Designing a nanobody against ribosomal RNA small subunit methyltransferase B

The target is a fragment of ribosomal RNA small subunit methyltransferase B from Pseudomonadota, an enzyme that methylates 16S ribosomal RNA. The site of interest is formed mainly by helices, with some neighbouring loops.

The target sequence: MKKQRNLRSMAAQAVEQVVEQGQSLSNILPPLQQKVSDKDKALLQELCFGVLRTLSQLDWLINKLMARPMTGKQRTVHYLIMVGLYQLLYTRIPPHAALAENG

The starting nanobody: EVQLVESGGGLVQPGGSLRLSCAASGYTSSIILMGWYRQAPGKGREFVAAILSTGITYYADSVKGRFTISRDNSKNTVYLQMNSLRAEDTAVYYCAALTQRGTPEFYWGQGTQVTVSS

The predicted pose of the binder on its target:
């Protein structure tokens, strides 16, 4: 649960740096992967590359879902939503099940 | 915080139909997507269908043409109409919600069993 939330947050921050700041994912991703278990390295990579691969489609979906664009400190939330949507709609592996952990 | 309660599961013969319901309560205005996942014995949980707050729908390839997701906005209830059921549809079906209020969060229901057997 909290581990999966941290992983989504890391992916969102990486994607934000690529999209907003022009950073290279090849420079950003390896240091982030060192902060997670070997098992989670592949998932972090999939989230980052998957979101970037489907960026325009995800951006279109968020613009349909939100009444107004997210700016400033809310901009990271925009990318958190992208990662969440990517996991729910484009992967066959769902987000870690909160009900099993919280319930 | 959102709570999700599924209903409508049961035992059905191959080729039959079931309709699942998921009622959301709590801070439901923050929900931007509701959907269904399923988990067969010994397998991971897999995506089945979702409906966005806009009405846009998504389906897994394995259920397209057989399952229909719909909603009743006035009651915050989502339905999954399952037709032409097959043995491989046997699973616990979970309702899921994605909310956005500050930070995006996922919520899951307790699950409802669907068994397709002769």

Residues are numbered sequentially along each chain, not by an antibody scheme, and CDR1 to CDR3 are the nanobody's binding loops. All structures and outcomes here are computed, and none is measured. Each candidate edits the nanobody and is compared with the reference, the best design so far. At first that is the starting sequence, which has no reliably predicted position on the target.

What happens with valine in place of Ile32 in CDR1 and glycine in place of Pro104 in CDR3? The candidate ranks worse. Both edits shrink a side chain, and glycine may loosen the loop, but neither design docks reliably enough to compare contacts.

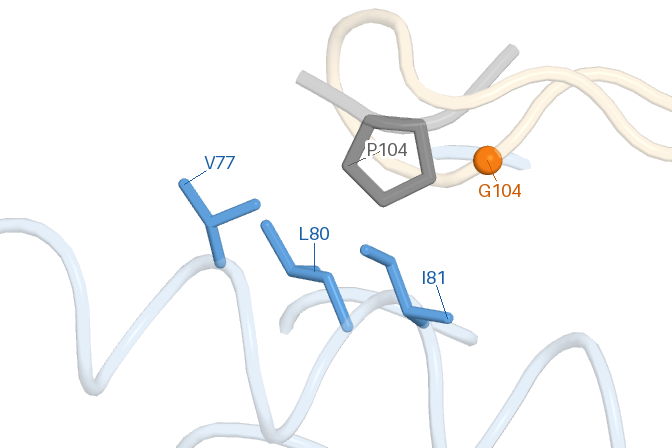
Glycine in place of Pro104 near target Val77, Leu80 and Ile81, with the old side chain gray, the new one orange and target residues blue. Dashes in these pictures mark polar contacts in a single prediction; the text follows the consensus of the predictions, so the two can differ.

How about leucine in place of Ile32 and arginine in place of Leu98 in CDR3? This pair scores below the reference. One edit shifts a branch and the other adds a positive charge; with placement still uncertain, neither can be singled out.

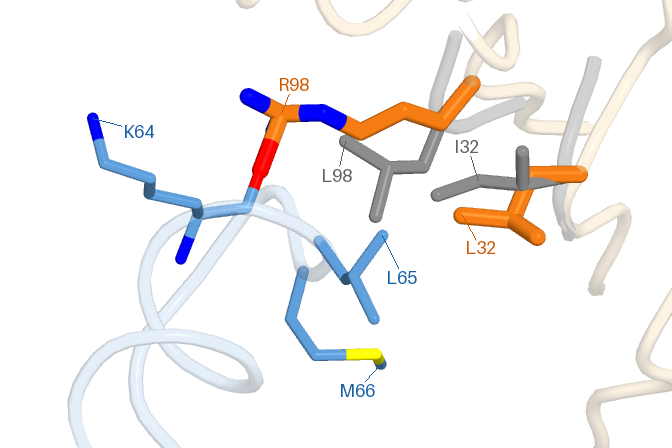
Leucine at 32 and arginine at 98, with target Lys64, Leu65 and Met66 and the old binder overlaid on the new pose.

What does threonine in place of Ile56 in CDR2 do alongside isoleucine in place of Gly102 in CDR3? Predicted binding is worse. One loop becomes more polar and the other loses a flexible glycine, but no dependable contacts explain the result.

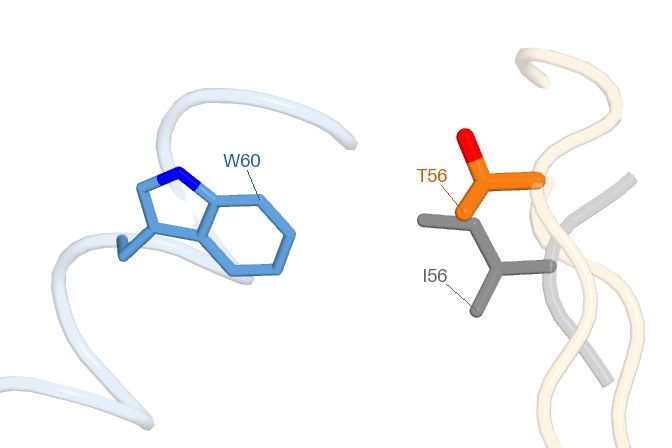
Threonine in place of Ile56, with target Trp60.

How does the nanobody fare with tyrosine in place of Leu52 in CDR2 and threonine in place of Glu105 in CDR3? It ranks worse. Adding an aromatic ring and removing a negative charge leaves its position unresolved.

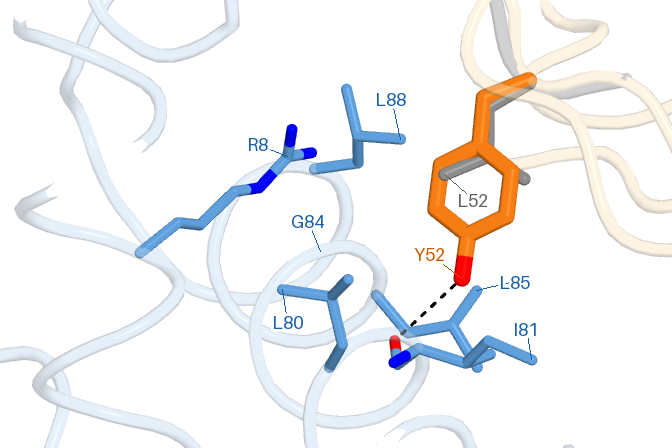
Tyrosine at 52 near target Ile81, Leu85 and Leu88, with the old binder overlaid on the new pose.

What about isoleucine in place of Tyr58 in CDR2 and methionine in place of Pro104? The result is a poorer predicted binder. Both new side chains are hydrophobic, yet no trustworthy interface appears.

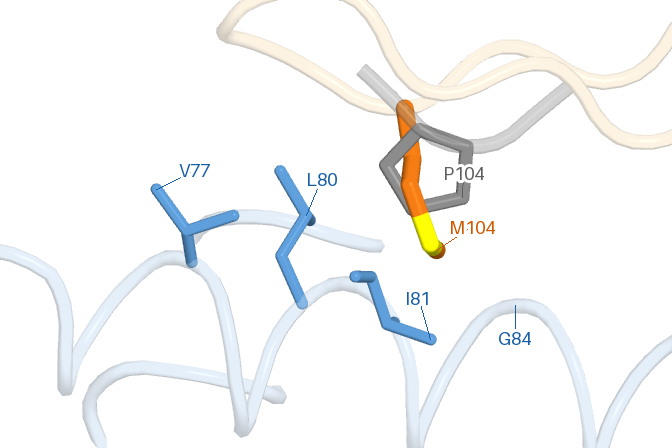
Methionine in place of Pro104 near target Val77, Leu80 and Ile81.

Where do phenylalanine in place of Leu33 in CDR1 and proline in place of Ile56 leave the design? It scores below the reference. The edits add bulk and restrict the backbone, though the docking is too uncertain to say which matters.

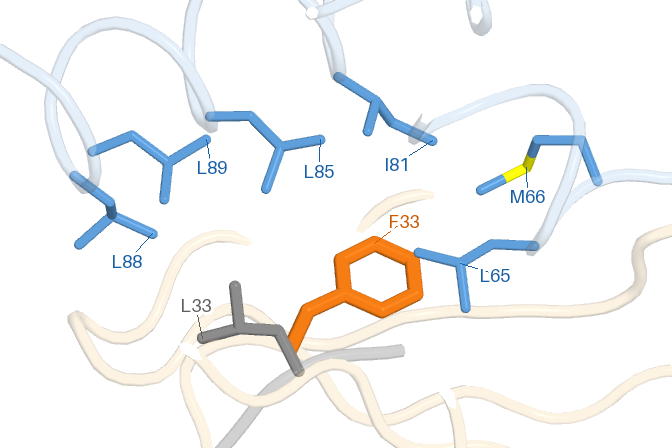
Phenylalanine in place of Leu33 near target Leu85, Leu88 and Leu89.

What comes of lysine in place of Tyr58 and isoleucine in place of Pro104? This candidate ranks better and becomes the reference. The nanobody now has a credible pose, with Lys58 against the target's Leu89 and Tyr90, and Ile104 against its Leu80 and Ile81. Lysine's long hydrocarbon stem and isoleucine's branched side chain plausibly suit these greasy patches, though their contributions cannot be separated.

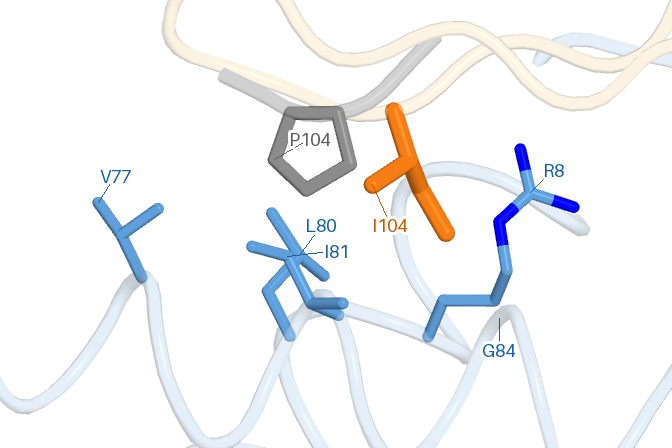
Isoleucine in place of Pro104 near target Leu80, Ile81 and Gly84.

What follows from glutamate in place of Ile104 and proline in place of Phe106, both in CDR3? The candidate is predicted to bind worse. Ile104 had covered the target's Leu80 and Ile81, and Phe106 its Arg8, Gly84, Leu88 and Pro95. The pose becomes uncertain, perhaps because a charge is poorly suited to the first patch and a large ring leaves the second.

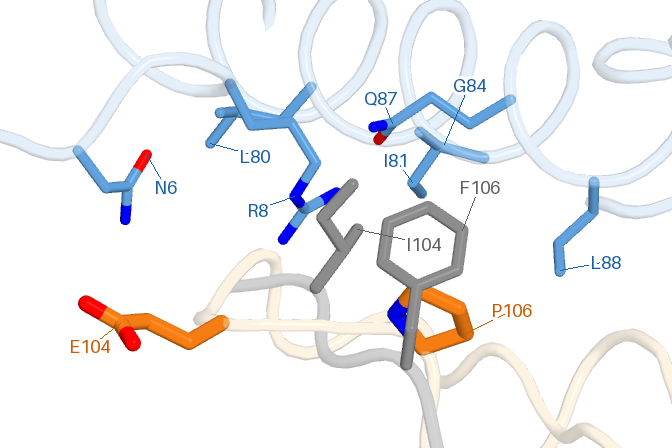
Glutamate at 104 and proline at 106, with target Arg8, Leu80, Ile81 and Leu88.

How do isoleucine in place of Leu98 and glutamine in place of Phe106 compare? They rank far worse, and reliable docking disappears. In the reference, Leu98 nestles against the target's Leu85 and Leu88. Isoleucine branches nearer the backbone and may fit there less well, but Phe106's ring is lost at the same time.

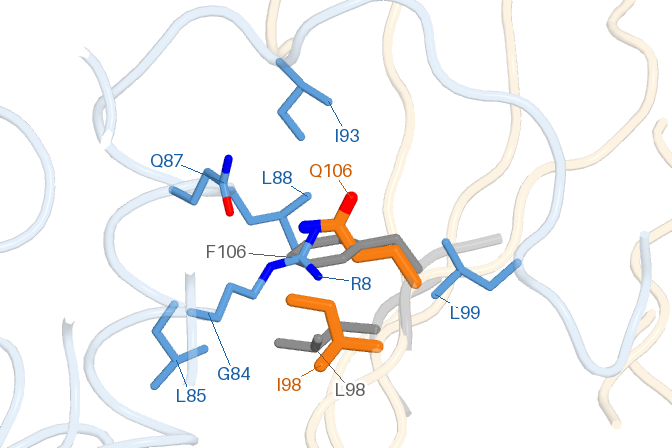
Isoleucine at 98 and glutamine at 106, with target Arg8, Leu85 and Leu88.

What is the effect of phenylalanine in place of Ser53 in CDR2 and aspartate in place of Glu105? The design scores far below the reference. Ser53 only grazed target Leu65, while Glu105 formed a salt bridge with target Arg5. The pose is now doubtful; the ring may crowd the interface, or the shorter acid may not reach its partner.

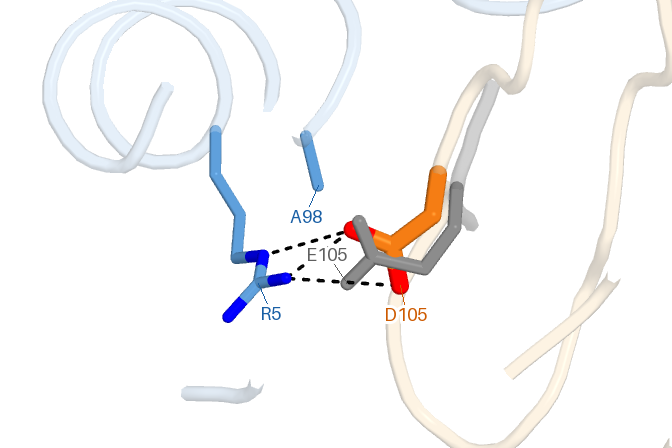
Aspartate in place of Glu105, with target Arg5 and Ala98.

What if there is threonine in place of Ile56 and proline in place of Phe106? Predicted binding is far worse, with no settled pose. Ile56 had rested against the target's Trp60, Leu61 and Lys64, a surface that smaller, polar threonine probably covers less well. Phe106's contacts go too, so the cause may be shared.

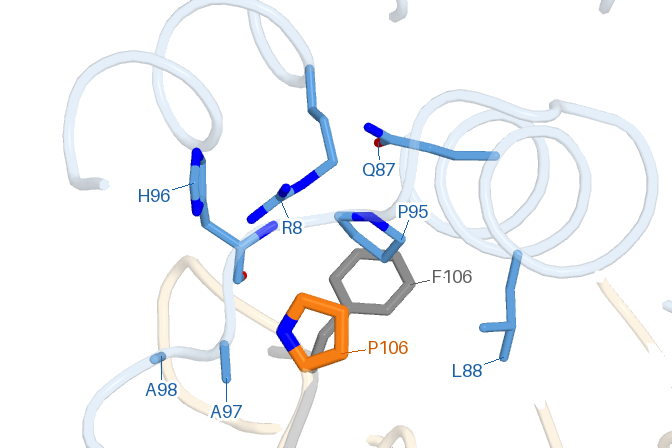
Proline at 106 overlaid on the reference pose, near target Arg8, Leu88 and Pro95.

How does CDR1 respond to leucine in place of Ile32 and isoleucine in place of Met34? The candidate is a better predicted binder, and both edits carry forward. Ile32 touched only Leu65 on the target, whereas Leu32 also reaches Ile81, probably because it branches farther out. Position 34 makes no consistent target contact before or after, so any effect it has is likely indirect.

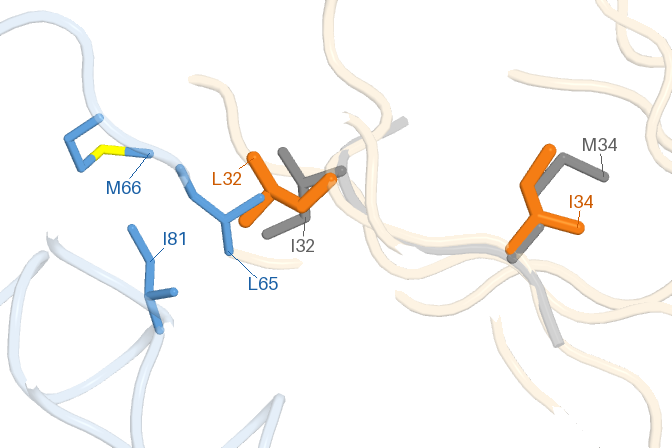
Leucine at 32 and isoleucine at 34, with target Leu65, Met66 and Ile81.

What happens with leucine in place of Ile56 and lysine in place of Phe106? This combination ranks far worse. It reshapes the side chain beside target Trp60 and swaps the ring beside target Leu88 for a flexible, charged chain. The pose becomes unreliable, and either edit could be responsible.

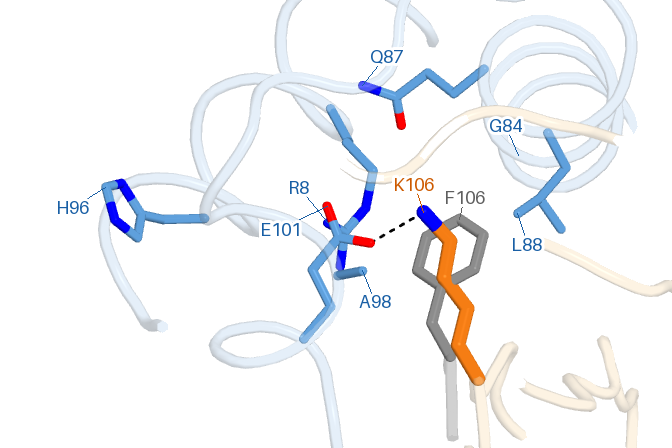
Lysine in place of Phe106 near target Arg8, Gln87 and Leu88.

And phenylalanine in place of Ser53 with tryptophan in place of Phe106? These score far below the reference, and the nanobody docks differently. Phe53 meets target Ser56 instead of Leu65. Trp106 leaves the patch around target Leu88 for Val18 and Gly22, and hydrogen bonds to the backbone of target Gln23. The two larger rings may not fit the earlier arrangement together.

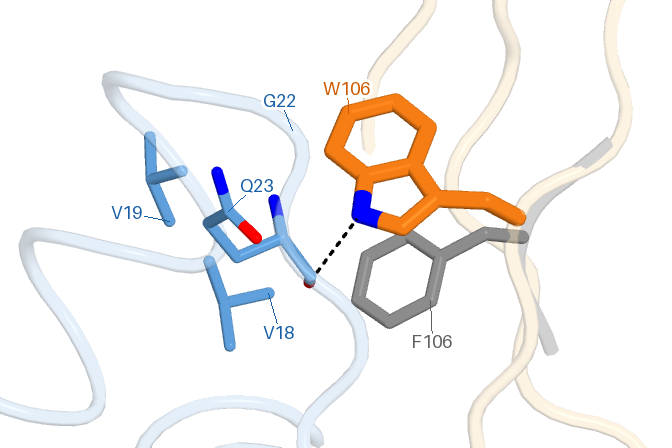
Tryptophan at 106 near target Val18, Gly22 and Gln23, with the old binder overlaid on the new pose.

What do phenylalanine in place of Leu32 and proline in place of Ala50 in CDR2 bring? The result is a far poorer predicted binder that no longer docks convincingly. Leu32 fitted against the target's Leu65 and Ile81, where a ring may be too bulky. Ala50 merely brushed target Leu89, but proline could distort the strand it sits on.

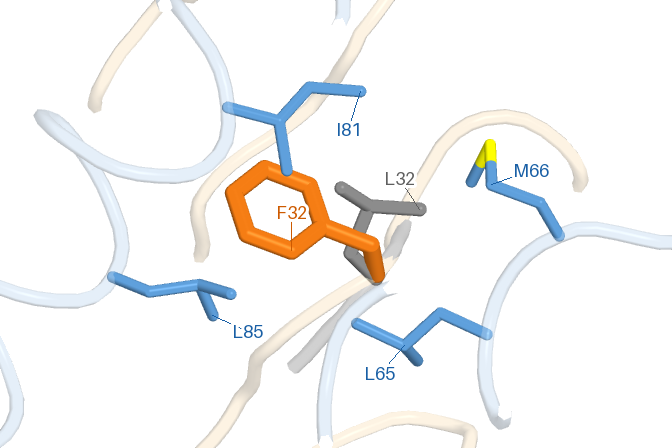
Phenylalanine at 32 overlaid on the reference pose, near target Leu65, Met66 and Ile81.

How does CDR3 take lysine in place of Phe106 and proline in place of Tyr107? The candidate ranks far better and becomes the reference. Lys106 gives up the ring's contacts and makes no lasting ones, while Pro107 sits against target Leu99, which tyrosine only skimmed.

The pose shifts as well. Leu32 gains target Met66, Ile104 meets target Arg8, and the backbone of Gly102 hydrogen bonds to that arginine. Meanwhile the nanobody's Arg45 leaves target Pro94, and its Gln100 leaves target Val77 and Ile81. Since Lys106 ranked far worse alongside Leu56, it may need proline to reshape the loop, but neither edit is tested alone.

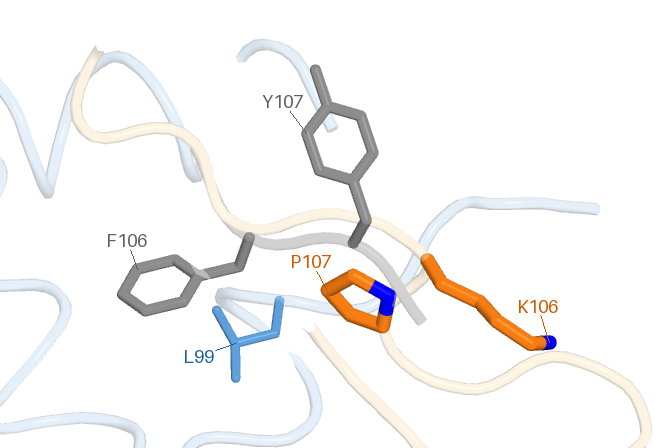
Lysine at 106 and proline at 107, with target Leu99 and the old binder overlaid on the new pose.

What about valine in place of Leu32 and arginine in place of Gly102? The design is predicted to bind far worse, and its placement turns uncertain. Valine may be too short to span the target's Leu65, Met66 and Ile81. Arginine puts a positive charge where glycine's backbone bonded to the positive target Arg8.

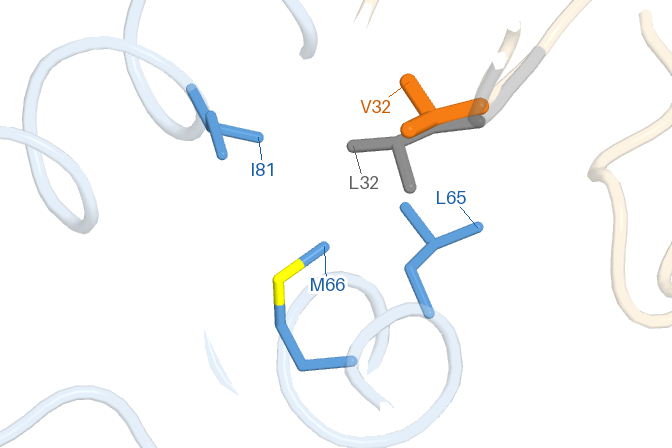
Valine in place of Leu32 near target Leu65, Met66 and Ile81.

Where do glutamine in place of Leu52 and glutamate in place of Gly102 lead? They score far below the reference, without a dependable pose. A polar amide replaces Leu52's hydrophobic contact with target Leu65. Glutamate would complement target Arg8 in charge, so position 102 may instead need glycine's backbone freedom, although every replacement came with another edit.

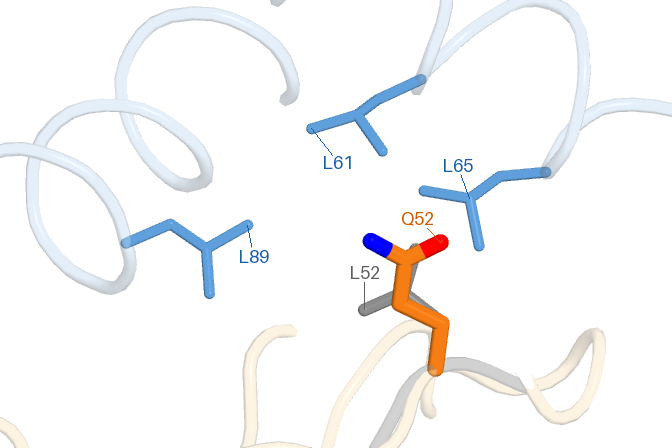
Glutamine at 52 overlaid on the reference pose, near target Leu61, Leu65 and Leu89.

What results from isoleucine in place of Leu32 and tyrosine in place of Pro107? This candidate ranks far worse. Restoring these original residues disturbs Leu32's three-way contact and Pro107's fit against target Leu99, and the pose is no longer credible. Lys106 remains, so it is evidently not enough by itself.

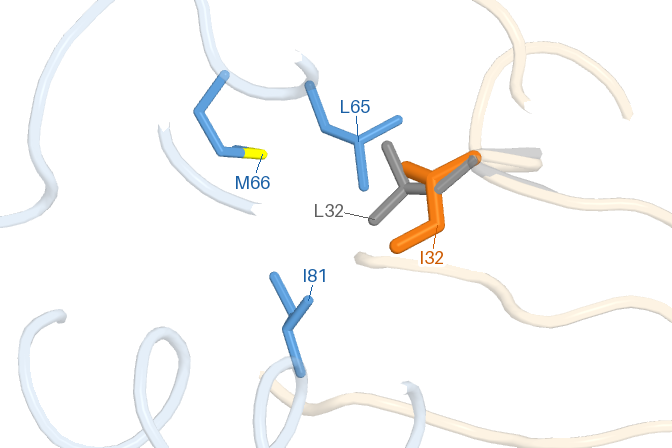
Isoleucine at 32 overlaid on the reference pose, near target Leu65, Met66 and Ile81.

The best design overall carries Leu32, Ile34, Lys58, Ile104, Lys106 and Pro107. It ranks far better than the start, and its interface is predicted with confidence.

Its sequence: EVQLVESGGGLVQPGGSLRLSCAASGYTSSILLIGWYRQAPGKGREFVAAILSTGITKYADSVKGRFTISRDNSKNTVYLQMNSLRAEDTAVYYCAALTQRGTIEKPWGQGTQVTVSS

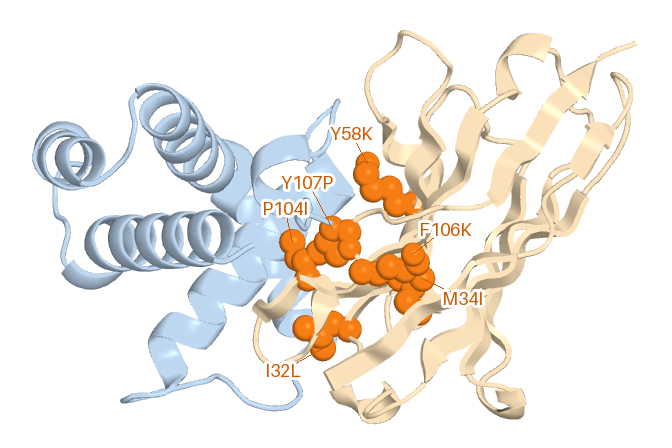
The final complex, with the target pale blue, the nanobody pale orange and side chains that differ from the start as orange spheres.

For this target, the predictions favor broad hydrophobic coverage, mostly by medium-sized side chains. The nanobody's Leu32, Leu52, Thr54 and Ile56 cover the target's Trp60, Lys64, Leu65, Met66 and Ile81. Around the target's Leu85, Leu88 and Leu89 sit Leu33, Leu98, Lys58 and the framework's Phe47 and Tyr37, with the tyrosine also hydrogen bonding to target Leu88's backbone.

In CDR3, the predictions favor glycine at 102, bonding through its backbone to target Arg8, and isoleucine at 104, reaching the target's Arg8, Gln87, Leu88 and Leu99. They also favor Lys106 paired with Pro107, which joins the framework's Trp108 against target Leu99. They weigh against rings at 32 and 53, polar replacements at 52 and 56, an acid at 104 and charged side chains at 102. Because the edits all came in pairs, these preferences for single positions remain inferences.